Client: The target is a DUF4404 family protein from Gammaproteobacteria: MHDGGIRVSQERIRQLLQELQSELAKTEDLDDDTLALARQLDDDVDTLLETSARNSPEMDNAIALEARFAATHPVAERLMREIIATLSRMGV

The starting nanobody is: QLQLVESGGGLVQAGGSMRLSCAASGSGILLDMGWHRQAPGKQRELVAAIAARKTDYDDSVKGRFTISRDNTKNTVYLQMNSLKVEDTAVYYCARPSGPGGEASYWGQGTQVTVSS

How does it sit?

Consultant: The structures and binding effects here, however plausible, are computed rather than measured. Numbering is sequential along each chain, not by an antibody scheme.

CDR1 lies against the target's helices, with I29 nestled among target L17, L20, A38, L41 and D42. Binder D32 and R95 form salt bridges with target R39 and D42, respectively. In CDR2, R53 reaches the target loop around K26 and E28, while S97 and G98 in CDR3 hydrogen-bond to target D43.

Client: Does G28→P with R95→T gain or lose affinity against this baseline?

Consultant: It loses predicted affinity. G28 only grazes the target, whereas R95 pairs with target D42, and the variant has no reliable pose. Proline restricts the backbone and threonine removes a charge; either could be responsible.

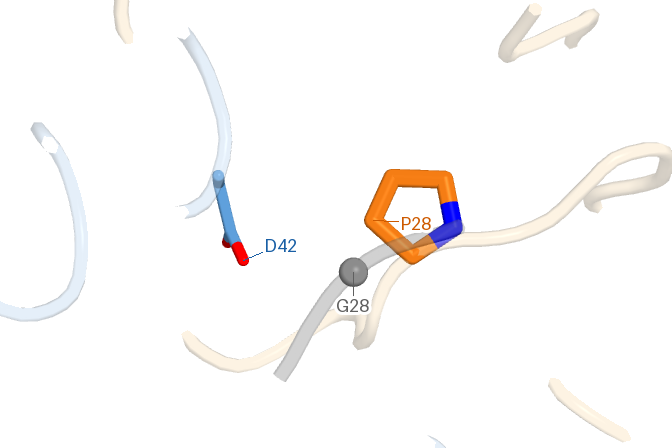
G28→P near target D42, overlaid on the earlier pose, with old side chains gray, new ones orange and target residues blue. In every panel, a dashed line is a polar contact in that particular model; the description keeps to bonds found in a majority of the models.

Client: Is S97→A enhancing, neutral or detrimental?

Consultant: Detrimental, by prediction. Alanine lacks the hydroxyl that bonds to target D43. That bond may matter in this baseline, though no dependable pose emerges to confirm it.

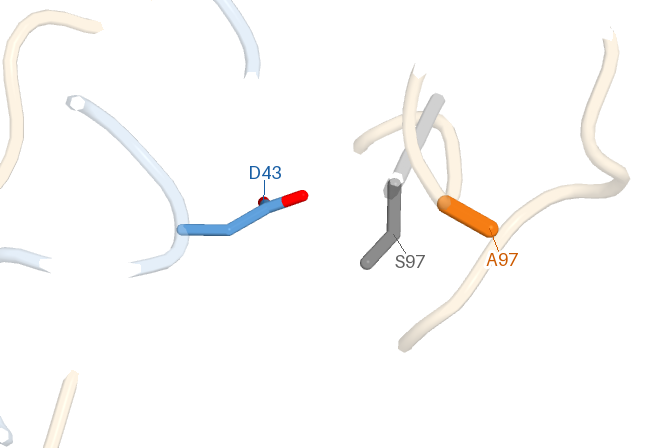
S97→A beside target D43.

Client: Is the binder improved by L30→Q?

Consultant: It appears not; predicted binding worsens. Binder L30 bonds to target Q21 and D42 through its backbone, which glutamine shares. With the new pose uncertain, the contacts leave this loss unexplained.

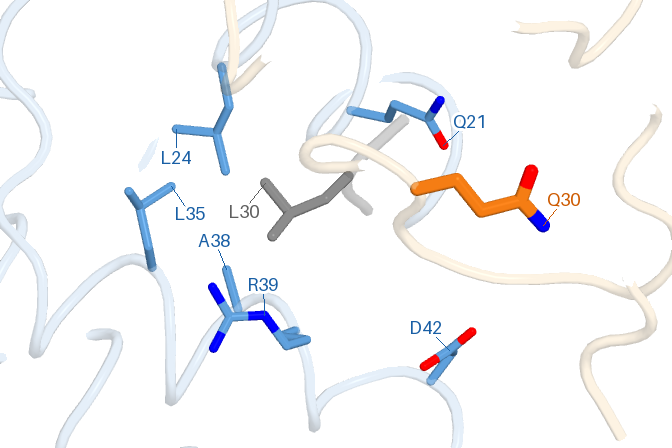
L30→Q among target Q21, L24, L35 and D42.

Client: Should S27→L with G28→H bind worse than the baseline?

Consultant: No, predicted binding is about the same. L27 keeps serine's contact with target V45 and adds R14 and L17, while H28 hydrogen-bonds to target Q21. The added contacts bring no clear benefit, so the baseline stays.

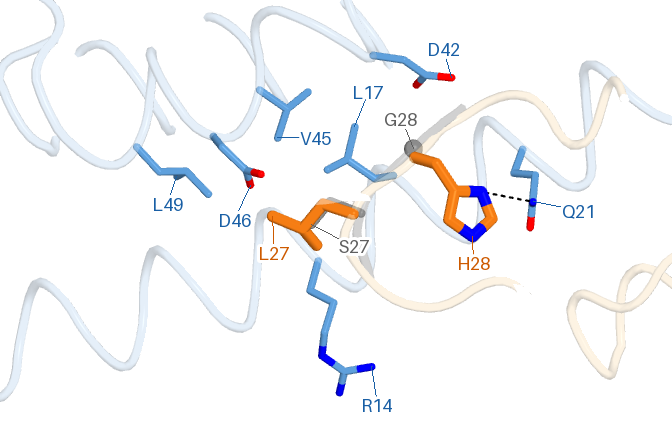
S27→L and G28→H near target R14, L17, Q21 and V45.

Client: Does G28→Y with S97→K gain or lose affinity?

Consultant: It gains a great deal of predicted affinity, and both edits enter the baseline. Where glycine hardly reached, Y28 lies against target L17, V45 and D46, hydrogen-bonds to D46, and bonds through its backbone to D42. Binder R53 adds a backbone bond to target T27.

K97 has no lasting contact, and the bonds from binder positions 97 and 98 to target D43 disappear. Tyrosine therefore seems the likelier cause, its ring suiting the hydrophobic patch and its hydroxyl the acidic edge, but this round does not isolate it.

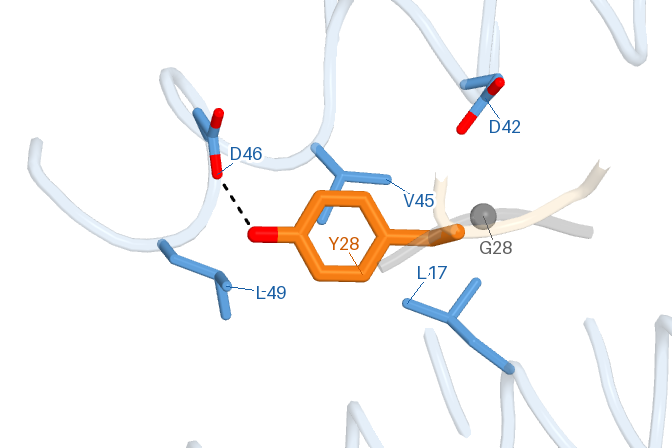
G28→Y beside target L17, D42, V45 and D46.

Client: How would you classify P99→S?

Consultant: Neutral for predicted affinity, so it is not kept. Proline skims target A36 and Q40; serine makes a backbone bond to Q40, and binder G98 regains its bond to target D43. Such bonds may merely replace those with water.

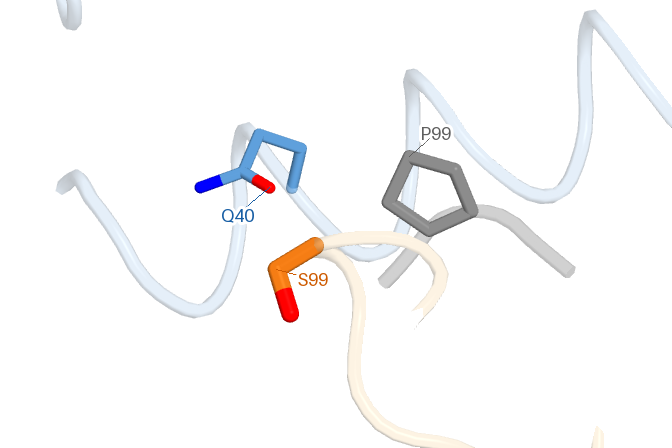
P99→S near target Q40, with the old binder overlaid on the new pose.

Client: Does Y28→S with R53→N improve the binder?

Consultant: Apparently not; predicted binding worsens sharply, with no trustworthy pose. Serine cannot cover tyrosine's patch, and asparagine cannot reproduce R53's salt bridge with target E28. Either loss could contribute.

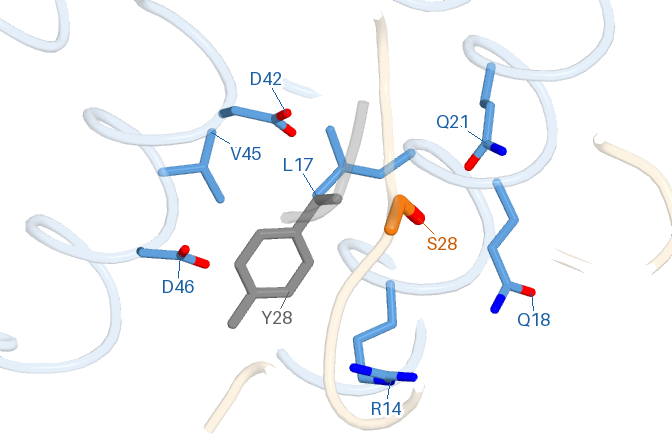
Y28→S near target L17, D42, V45 and D46.

Client: Would you expect D32→E to bind worse?

Consultant: No, it is predicted to bind better, and it becomes the baseline. Glutamate keeps the salt bridge with target R39, while its packing moves from R39 to L35. The extra methylene plausibly reaches that leucine while preserving the charge pair. Binder P99 gains a backbone bond to target R39, although some contacts go, including binder I29's with target L20.

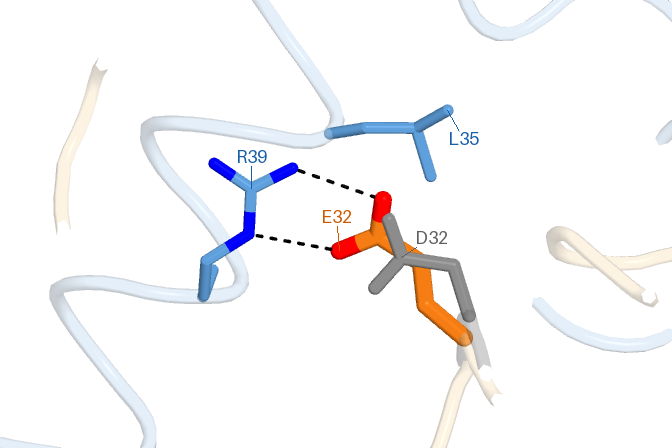
D32→E beside target L35 and R39.

Client: Is affinity gained or lost with Y28→R and Y105→L?

Consultant: Predicted affinity falls steeply. R28 forms salt bridges with target D42 and D46 but gives up tyrosine's packing against L17 and V45. Position 105 loses only a faint touch on target D43. This suggests charge pairing cannot replace the ring, though the edits are not separated.

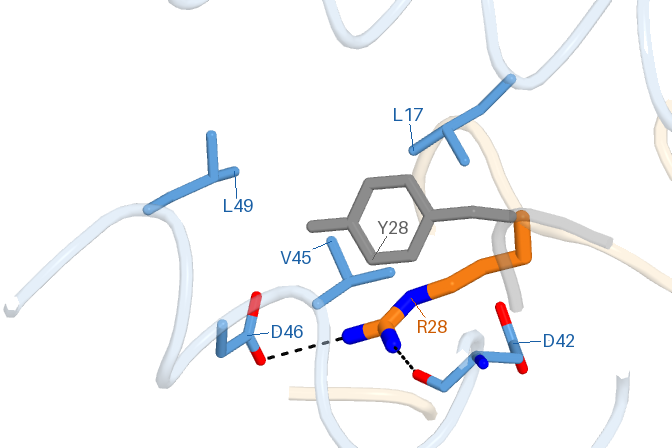
Y28→R near target L17, D42, V45 and D46.

Client: Is Y28→E with A52→V enhancing, neutral or detrimental?

Consultant: Strongly detrimental in the prediction, which settles on no pose. Glutamate would replace the ring with a negative charge near target D42 and D46. Valine might also crowd the spot where A52 brushes target L24, A25, T27 and L30.

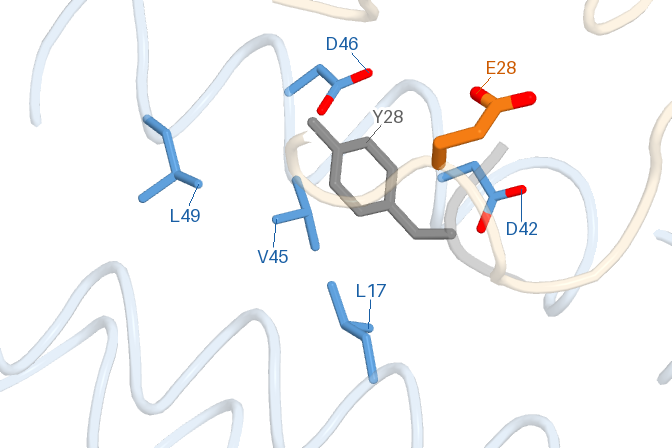
Y28→E near target L17, D42, V45 and D46.

Client: Is the binder improved by S27→K with A52→K?

Consultant: It seems not; modelled binding is far worse, and the placement is uncertain. The serine that now hydrogen-bonds to target D42 is gone, and a long, charged side chain may fit poorly in A52's largely nonpolar surroundings.

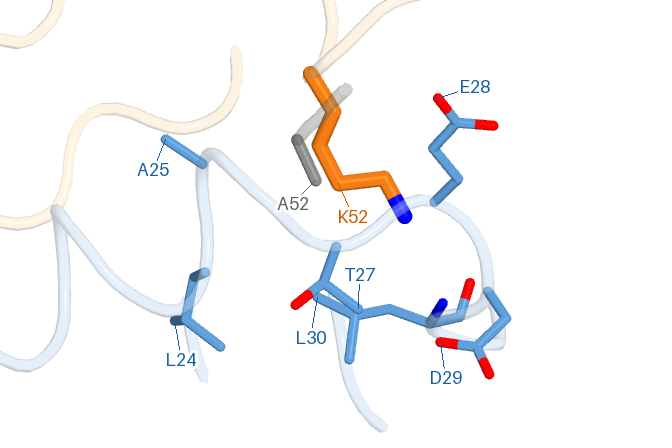
A52→K near target L24, A25, T27 and L30.

Client: Should R95→F with P96→G bind worse?

Consultant: Yes, far worse by prediction, without a credible pose. In the baseline, R95 pairs with target D42 and D43, and P96 rests against target R39. Phenylalanine cannot form those salt bridges, and glycine may loosen CDR3.

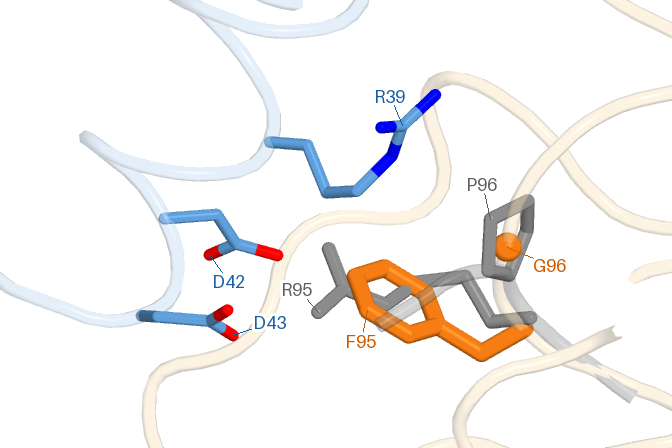
R95→F and P96→G near target R39, D42 and D43, overlaid on the earlier pose.

Client: Does G98→W with P99→E gain or lose affinity?

Consultant: It loses predicted affinity. Both original residues bond to target R39 through their backbones, and neither replacement holds a steady contact. Glycine and proline may support a loop shape that presents those backbone groups.

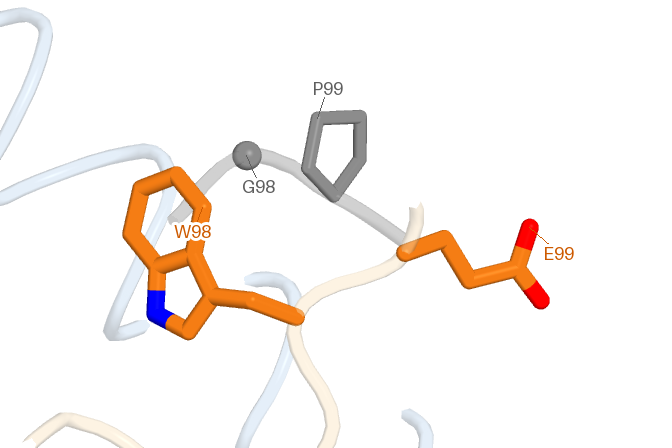
G98→W and P99→E, with the old binder overlaid on the new pose and no target residue close enough to draw.

Client: How would you classify A52→L with G98→D?

Consultant: Detrimental to predicted affinity. L52 turns alanine's light touch into packing against target T27, D29, L30 and L35. However, binder positions 98 and 99 lose their backbone bonds to target R39, and framework R69 loses its bond to target A25. Those losses may outweigh the new packing.

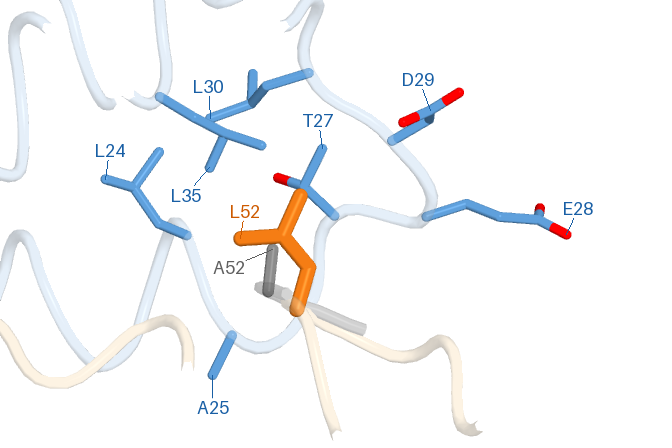
A52→L beside target T27, D29, L30 and L35.

Client: Does A51→L improve the binder?

Consultant: It appears not; computed binding is much worse. Alanine just reaches target L35, whereas leucine presses against L35 and R39, and the pose shifts. Binder S27 and Y28 lose hydrogen bonds to target D42, and Y28 leaves target L17. The added bulk probably pushes CDR1 out of position.

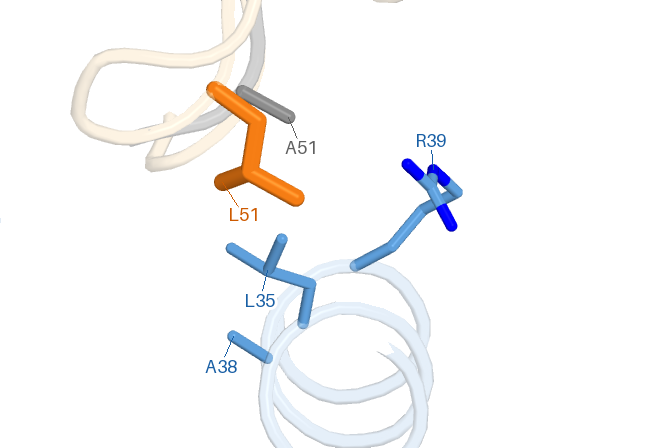
A51→L near target L35, A38 and R39, with the old binder overlaid on the new pose.

Client: Should L31→G with A52→L bind worse than the baseline?

Consultant: Yes, it is predicted to bind far worse, and no convincing pose remains. Glycine removes L31's packing against target L24 and A25. A52→L does less harm when paired with G98→D, which hints that L31 matters without proving it.

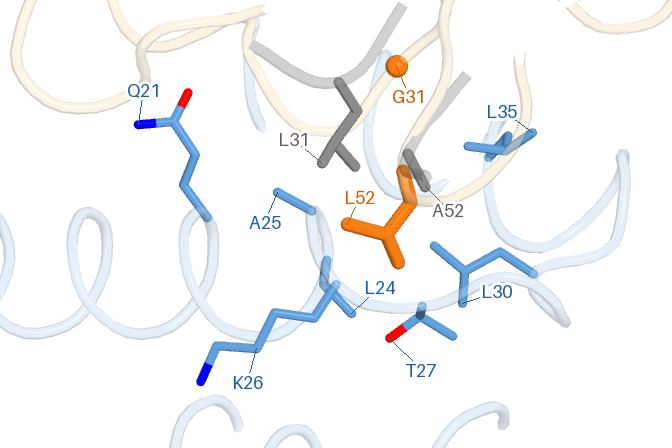
L31→G and A52→L near target L24, A25, T27 and L30, overlaid on the earlier pose.

Client: Which design is best overall?

Consultant: The one carrying G28→Y, D32→E and S97→K. It is predicted to bind far better than the start, with moderate confidence in its interface.

Its sequence is: QLQLVESGGGLVQAGGSMRLSCAASGSYILLEMGWHRQAPGKQRELVAAIAARKTDYDDSVKGRFTISRDNTKNTVYLQMNSLKVEDTAVYYCARPKGPGGEASYWGQGTQVTVSS

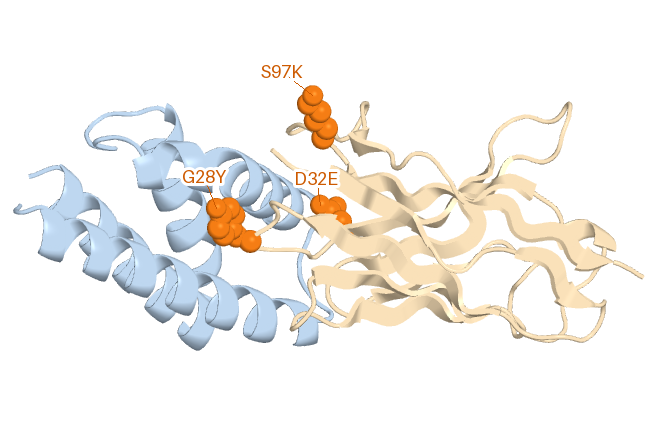
The final complex, with the target pale blue, the binder pale orange and side chains that differ from the start as orange spheres.

Client: What does this target want from a binder?

Consultant: The predictions favor hydrophobic CDR1 packing flanked by matched charges. That means tyrosine at 28 against target L17, V45 and D46, with aliphatic I29 against target L17 and L41, and L31 against target L24 and A25. Glutamate at 32 suits target R39 and L35. Arginines at 53 and 95 meet target E28 and the D42–D43 pair, respectively, though their importance is inferred from paired edits.

They also favor keeping binder L30, alanine at 51 and probably 52, and G98 and P99 for backbone bonds to target R39. They disfavor bulk at 51, and designs that trade Y28 for a small or charged residue fare badly. Avoid adding contacts at the cost of those that seat CDR1.